# Antibody design against a DeoR-family fructose operon repressor

The target is the DeoR-family transcriptional repressor of the fructose operon from Pseudomonadota, possibly a single domain of it.

Target sequence: MAEYFIRQFNVDKLILNAASIDVDRGLICTSSPVNASVARAMIDVSNRVIVVADHSKFTKSSLSVITRIEDVGVIVTDAGARGIIETVPEKLRKKFVIAH

Starting antibody Fv, numbered sequentially along each chain: VH: EVKLLESGGGLVKPGGSLKLSCTASGIAYLYYAMSWVRQIPEKRLEWVASIVGPTLAFYPDSVAGRFTISRDNVRNILYLQMSSLRSEDTALYYCARGKKAAYWGQGTLVTVSS VL: DIVMTQAAFSNPVTLGTSASISCRSTKSLDVPFANIQLYWYLQKPGQSPQLLIYQVDNLYSGVPNRFSSSGSGTDFTLRISRVEAEDVGVYYCAQNLNHRRTFGGGTKLEIK

The predicted pose of the binder on its target:
């Protein structure tokens, strides 16, 4: 049940879990407005921003917006997301990394 | 809306000290990186201090050991304590918010002169 | 610290034509799996700097899309596709790797 929202944070690196990624709107979201506000500030201070989300998180979302896909360094996901990644604008496609 | 306002500039003698303030707005202020950037009129911009989180500070060699950046996260005030001031420190001092430095104040003038 | 280099003046341009401004760093700004921390600012006479482009190629809110930027490693270019009179000012590139921000010397855009 507990999915850690912030995996790692320092001035070099932020690793966070997304509750959803809305590829049509280009948005990365979390479950609460407070978490979204804190995450935005943490993104501001970190050199590298890494978002982790399995393929089930690629959904249209009414959750709180953290930031735009273009504002993160990389999104790590699984092979189930391959089809959805192909719908993403070419400029942003390189941000997605499929982990095994 | 983000608003930044610098204050505390003025005339000071070489070797003297001065503390600049920057008032800032926003609920998440304490998490944003903040910086001070100075400019001699019609000259280039020069970064002089950054603060990340409550106390992690960075300085260029030109001011290291003489300038101290700090922040009061309750009152949303950014400070620059300047000491051992030299004539080359004469400049307009801006505060800026964030990694992008998207928000700047209007600056406060520091003049170091006999 | 990383030194950013720009020419002090662009070639004067005719209104409505294209302009390019170059910026070079003494070290590569590339970081694996991260956006490059390269920024462009415009300072108009008598004003504070304003952000144009962040992280190489992301247009800041409210900035016209005739501004663009590209580059990687040590070489970066700002392009203005249709120069307007309001574009006059000094253009700064800056890097912010490891929170140690350094600015280029600025490039003044001039209109013929």
């Amino acid at each position: 049940m507990a999915e850690y929202f912030i995996r790692q944070f320092n001035v070099d690196k932020l690793i966070l879990n997304a509750a959803s990624i809305d590829v049509d709107r280009g948005l990365i979201c979390t479950s609460s407005p407070v978490n979204a506000s804190v995450a935005r500030a943490m993104i501001d201070v970190s050199n590298r921003v890494i978002v982790v989300a399995d393929h089930s998180k690629f959904t249209k979302s009414s959750l709180s917006v953290i930031t735009r896909i273009e504002d993160v360094g990389v999104i790590v996901t699984d092979a189930g997301a391959r089809g959805i990644i192909e719908t993403v604008p070419e400029k942003l496609r390189k941000k997605f990394v499929i982990a095994h | 809306e983000v608003k930044l306002l610098e204050s505390g500039g003025g005339l000071v003698k070489p070797g003297g000290s001065l503390k600049l303030s920057c008032t800032a707005s926003g609920i998440a202020y304490l998490y944003y990186a903040m910086s001070w950037v100075r400019q001699i009129p019609e000259k280039r911009l020069e970064w002089v201090a950054s603060i990340v989180g409550p106390t992690l500070a960075f300085y260029p060699d030109s001011v290291a050991g003489r300038f101290t950046i700090s922040r009061d996260n309750v009152r949303n005030i950014l400070y620059l304590q300047m000491s051992s001031l030299r004539s080359e420190d004469t400049a307009l001092y801006y505060c800026a918010r964030g990694k992008k430095a998207a928000y700047w104040g209007q600056g406060t003038l520091v003049t170091v002169s006999s | 610290d990383i030194v950013m280099t720009q020419a002090a003046f662009s070639n004067p341009v005719t209104l409505g034509t294209s302009a390019s401004i170059s910026c070079r760093s003494t070290k590569s700004l590339d970081v694996p799996f991260a956006n490059i921390q390269l920024y462009w600012y415009l300072q108009k006479p008598g004003q504070s700097p304003q952000l144009l482009i962040y992280q190489v190629d992301n247009l800041y809110s409210g900035v016209p899309n005739r501004f663009s930027s590209s580059g990687s490693g040590t070489d970066f270019t700002l392009r203005i596709s249709r120069v307007e009179a309001e574009d006059v000012g000094v253009y700064y590139c800056a890097q912010n790797l490891n929170h140690r921000r350094t600015f280029g010397g600025g490039t003044k855009l001039e209109i013929k």

All structures and outcomes here come from model predictions rather than experiments.

## Variant 1

Problem: What does heavy Y32F + light N35H do to the starting design?

Solution: Predicted affinity falls sharply. Originally, heavy Tyr32 rests against target Asp44, while light Asn35 hydrogen-bonds to target Lys95 and the backbone of Glu70 and Val72. A histidine ring may not reproduce those bonds, but the variant cannot be placed reliably. The starting design remains the template, the best design so far.

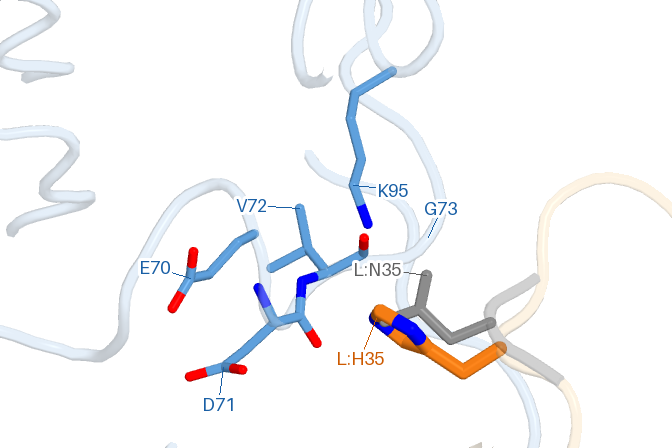
Light N35H near target Glu70, Val72 and Lys95, with the old side chain gray, the new one orange and target residues blue. Dashes in these pictures mark polar contacts in a single prediction; the description keeps to bonds found in a majority of the models.

## Variant 2

Problem: How does heavy Y31F + light N35A fare?

Solution: The pair is predicted to be deleterious. Heavy Tyr31, which contacted target Ala41, loses its hydroxyl, and light Ala35 cannot form side-chain hydrogen bonds. With the pose uncertain, neither mutation can be singled out.

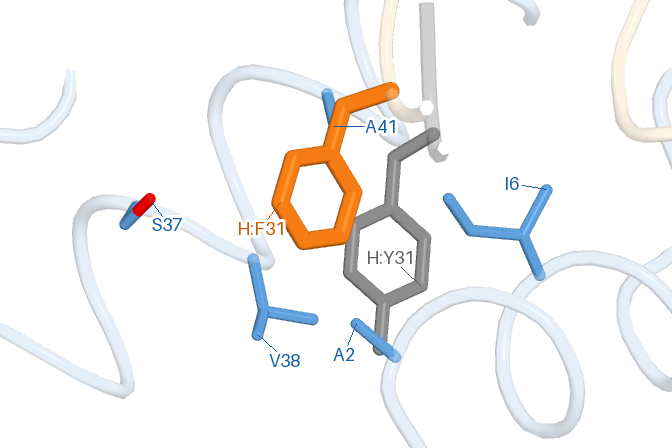
Heavy Y31F near target Ser37 and Ala41.

## Variant 3

Problem: What follows from heavy Y31R + G98P + K99D?

Solution: Computed binding drops steeply, and no dependable pose emerges. Heavy Lys99 had hydrogen-bonded to the backbone of target Ile43 and Ser46 and lain against Asp44. Aspartate there may repel Asp44, though the constraining proline or the arginine replacing heavy Tyr31 could also contribute.

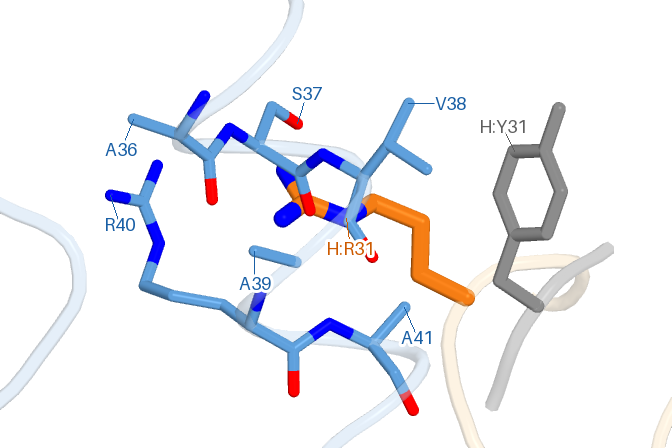
Heavy Y31R, laid onto the earlier design's pose, near target Ser37, Arg40 and Ala41.

## Variant 4

Problem: What about light F33V + N35R?

Solution: This variant ranks far lower, again without a trustworthy pose. Valine shrinks the side chain that covered target Val74, and arginine may be repelled by target Lys95. Every replacement of light Asn35 has accompanied a loss, suggesting that its compact amide matters, although none was tested alone.

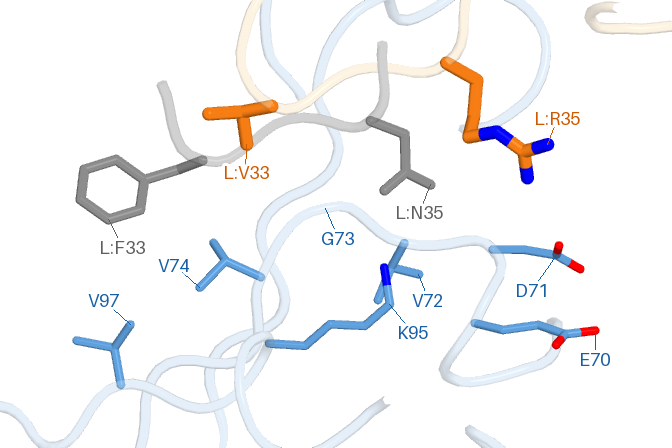
Light N35R and F33V near target Glu70, Val72, Val74 and Lys95.

## Variant 5

Problem: How does heavy A28D + light F33W + light N98Y compare?

Solution: It is expected to enhance affinity. Light Trp33 reaches target Ile50 as well as Val74, probably burying more hydrophobic strand surface. Light Tyr98 trades asparagine's hydrogen bonds to target Asn47 for packing against Asn47 and Asp12, plus a hydrogen bond to Asp12. Heavy Asp28 makes no lasting contact. All three carry forward into the new template.

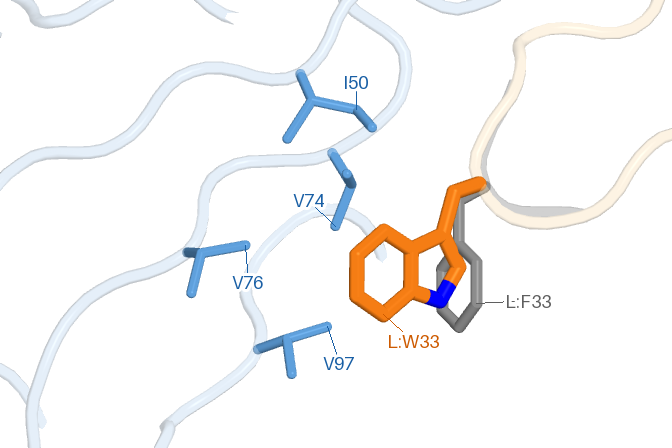
Light F33W near target Ile50, Val74 and Val76.

## Variant 6

Problem: What is the effect of light V31Q + H99F?

Solution: Predicted affinity rises. Light Gln31 hydrogen-bonds to target Asn47, whereas valine leaned on target Arg48. Light Phe99 gives up histidine's hydrogen bond to the target Val45 backbone but spreads across Val11, Asp44, Val45 and Ser46. These gains seem to outweigh lost hydrogen bonds to target Lys91, and both mutations join the template.

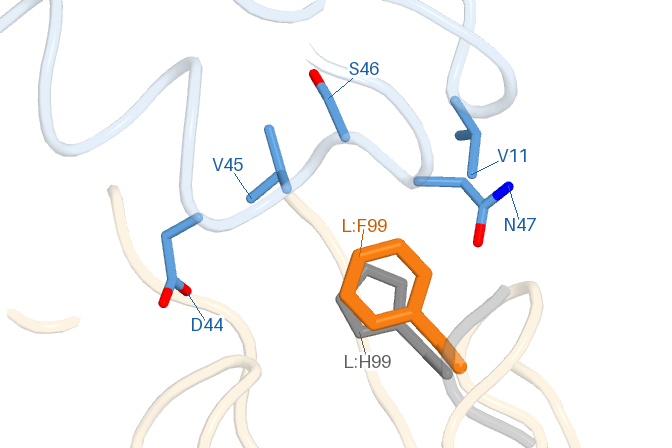
Light H99F near target Val11, Asp44, Val45 and Ser46.

## Variant 7

Problem: Where does heavy G98A + light L97I lead?

Solution: The pair is predicted to be strongly deleterious. Heavy Ala98 loses glycine's faint contact with target Asp44, while light residue 97 still just grazes target Asn47. Neighboring heavy Lys99 loses its backbone hydrogen bond to Asp44, so CDR-H3 may need glycine's flexibility. A new salt bridge from heavy Arg97 to Asp44 does not rescue the variant.

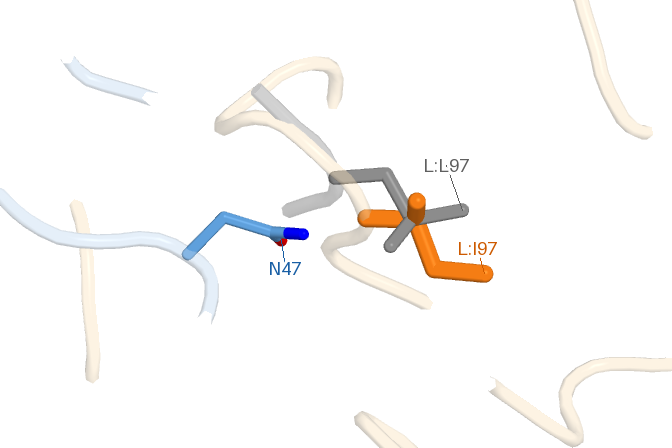
Light L97I near target Asn47.

## Variant 8

Problem: What happens with light D57T + F99Y?

Solution: Computed binding goes down. Light Tyr99 keeps target Val11 and Val45 and adds hydrogen bonds to the backbone of Asp44, Val45 and Ser46, but light Tyr98 loses its backbone bond to target Asn47. Light Thr57 removes a negative charge near target Lys91. Extra hydrogen bonds need not repay the cost of burying a polar group.

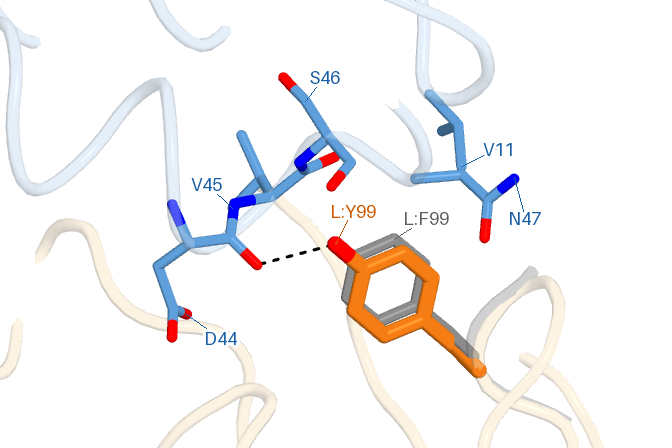
Light F99Y near target Val11, Asp44, Val45 and Ser46.

## Variant 9

Problem: How does heavy Y32N + heavy L56M + light F99W perform?

Solution: It is expected to reduce affinity. Light Trp99 hydrogen-bonds to the target Asp44 backbone but loses phenylalanine's broad packing, perhaps through excess bulk. Heavy Asn32 leaves target Ala41 and Asp44, and heavy residue 56 shifts from target Val11 to Val45. The backbone bonds from heavy Ala33 and Lys99 to Asp44 also disappear.

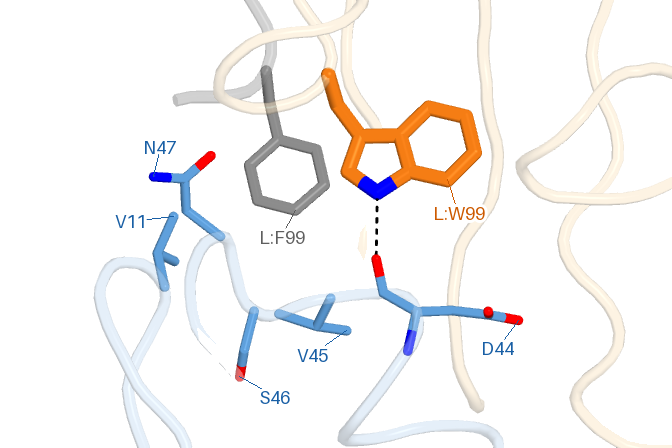
Light F99W near target Val11, Asp44 and Val45.

## Variant 10

Problem: What comes of heavy Y32N + light W33S + light N96L?

Solution: Predicted affinity falls substantially. Light Ser33 still meets target Val74 but offers far less hydrophobic surface than tryptophan, a plausible cost. Heavy Asn32 replaces tyrosine's packing with a hydrogen bond to target Asp44, and heavy Lys99 loses its bond to target Ile43. Light residue 96 makes no stable contact in either form.

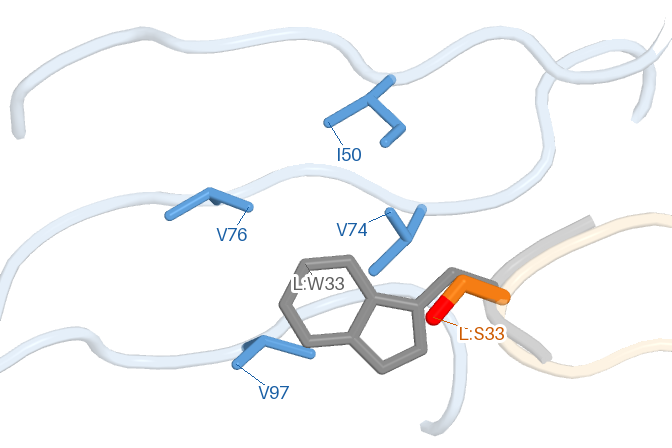
Light W33S near target Ile50, Val74 and Val76.

## Variant 11

Problem: What does heavy G53L + light F99L bring?

Solution: The combination ranks much lower. Light Leu99 only brushes target Val11 and Val45, suggesting that hydrophobicity without the flat ring is insufficient. Heavy Leu53 loses glycine's marginal contact with target Ile6 and might strain CDR-H2.

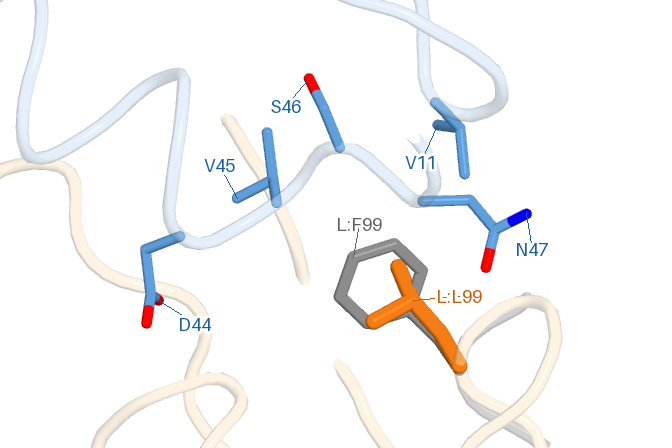
Light F99L near target Val11 and Val45.

## Variant 12

Problem: How does the template respond to heavy Y32G + V52L?

Solution: The pair is predicted to be beneficial. The longer heavy Leu52 reaches target Val11 as well as Val45. Heavy Gly32 gives up tyrosine's packing against target Ala41 and Asp44, but may let CDR-H1 settle differently along the target helix. Heavy Tyr29 now meets target Ser37, while heavy Asp28 gains a backbone hydrogen bond to Ser37 and a salt bridge to Arg40. This becomes the template.

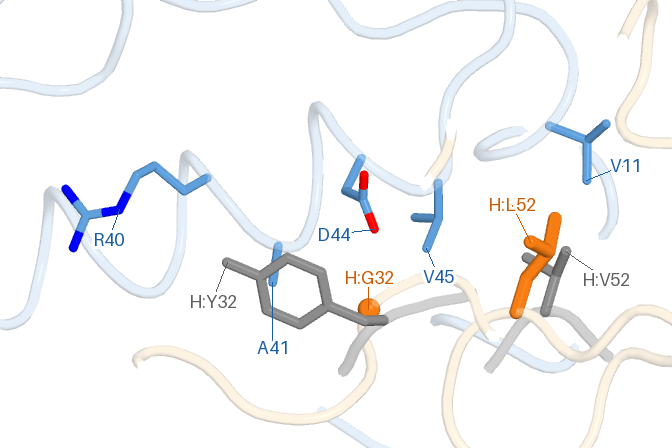
Heavy V52L and Y32G near target Val11, Arg40, Asp44 and Val45.

## Variant 13

Problem: What results from light P32H + V56L?

Solution: The mutations are predicted to be neutral. Light residue 32 only skims target Arg48 before and after, and light residue 56 has no persistent contact. Elsewhere, packing against target Phe9 and Val97 appears, while the Arg40 salt bridge and some other packing go. The template stays.

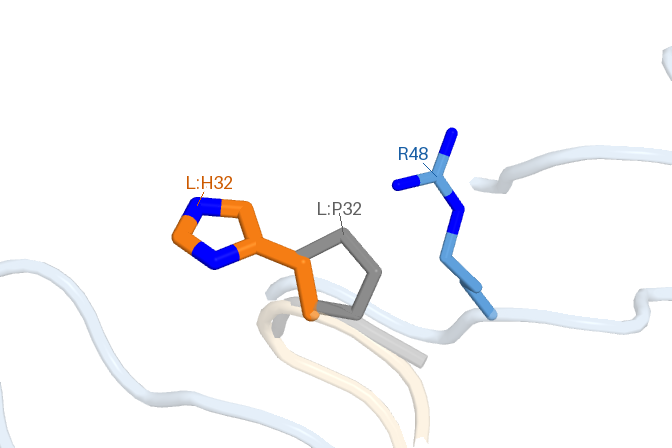
Light P32H near target Arg48.

## Variant 14

Problem: How does heavy T55S + light V56L + light R101M rank?

Solution: Computed binding is essentially unchanged. Heavy Ser55 loses threonine's slight contact with target Ile6, and neither light position engages the target. A hydrogen bond to target Arg68 is gained and a salt bridge to Asp71 lost. Nothing carries forward.

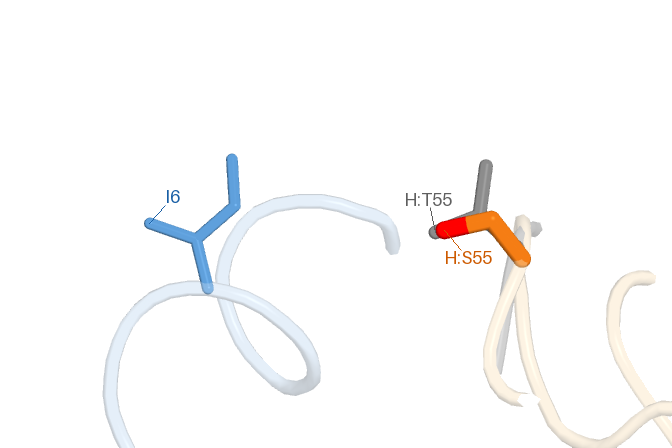
Heavy T55S near target Ile6.

## Variant 15

Problem: What is the effect of heavy Y29E + heavy L56K + light F99Q?

Solution: They are expected to reduce affinity greatly. Heavy Tyr29 lay along target Ser37, Arg40, Ala41 and Asp44; glutamate instead puts a like charge beside Asp44. Light Gln99 exchanges the ring's packing for a hydrogen bond to target Asn47. Heavy Lys56 loses leucine's weak contact with target Ile6.

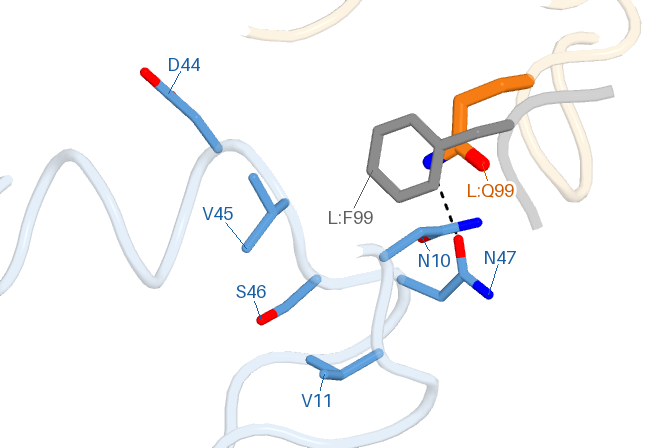
Light F99Q near target Val11, Val45 and Asn47.

## Variant 16

Problem: What does heavy L56K + light R101M do?

Solution: Predicted affinity holds about level, so the template stands. Heavy Lys56 now lies against target Phe9 and Val11, while light Met101, like arginine, makes no regular contact. Lysine's tolerance here suggests that the loss in variant 15 came mainly from the other mutations.

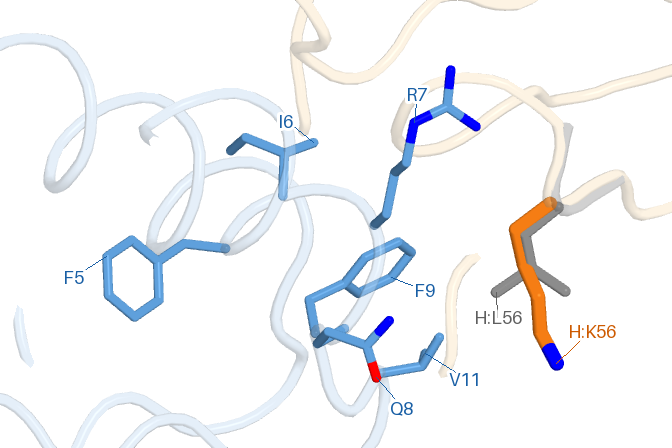
Heavy L56K near target Phe9 and Val11.

## What the target wants from a binder

Variant 12 is the best design and ranks far above the start. It carries heavy A28D + Y32G + V52L and light V31Q + F33W + N98Y + H99F.

Final sequence: VH: EVKLLESGGGLVKPGGSLKLSCTASGIDYLYGAMSWVRQIPEKRLEWVASILGPTLAFYPDSVAGRFTISRDNVRNILYLQMSSLRSEDTALYYCARGKKAAYWGQGTLVTVSS VL: DIVMTQAAFSNPVTLGTSASISCRSTKSLDQPWANIQLYWYLQKPGQSPQLLIYQVDNLYSGVPNRFSSSGSGTDFTLRISRVEAEDVGVYYCAQNLYFRRTFGGGTKLEIK

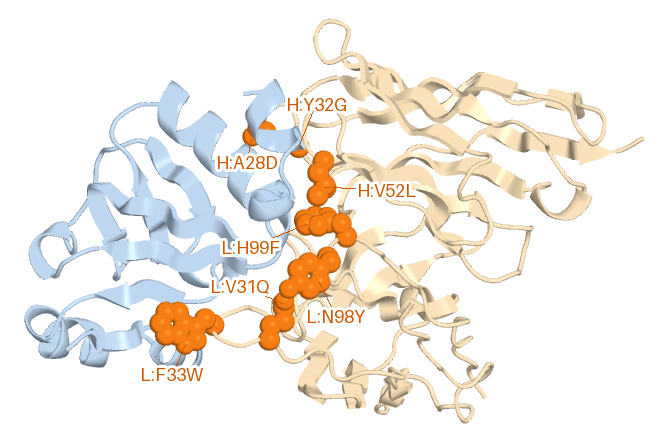
The final complex, with the target pale blue, the binder pale orange and side chains that differ from the start as orange spheres.

Because mutations came in groups, individual preferences are inferences. The predictions favor well-fitted hydrophobic side chains on two target patches: light Phe99 and heavy Leu52 at Val11 and Val45, and light Trp33 at Ile50, Val74 and Val76.

Along the target helix bearing Asp44, they favor aromatic heavy Tyr29, acidic heavy Asp28 opposite Arg40, and glycine at heavy 32 and 98. Heavy Lys99 supplies hydrogen bonds to backbone carbonyls at the helix end. Polar groups complete the modelled interface: light Gln31 and Tyr98 bond to target Asn47 and Asp12, and light Asn35 to target Glu70, Val72 and Lys95.

The predictions argue against adding acidic side chains beside target Asp44, shrinking light residue 33, enlarging heavy Gly53 or Gly98, and replacing light Asn35 or Phe99.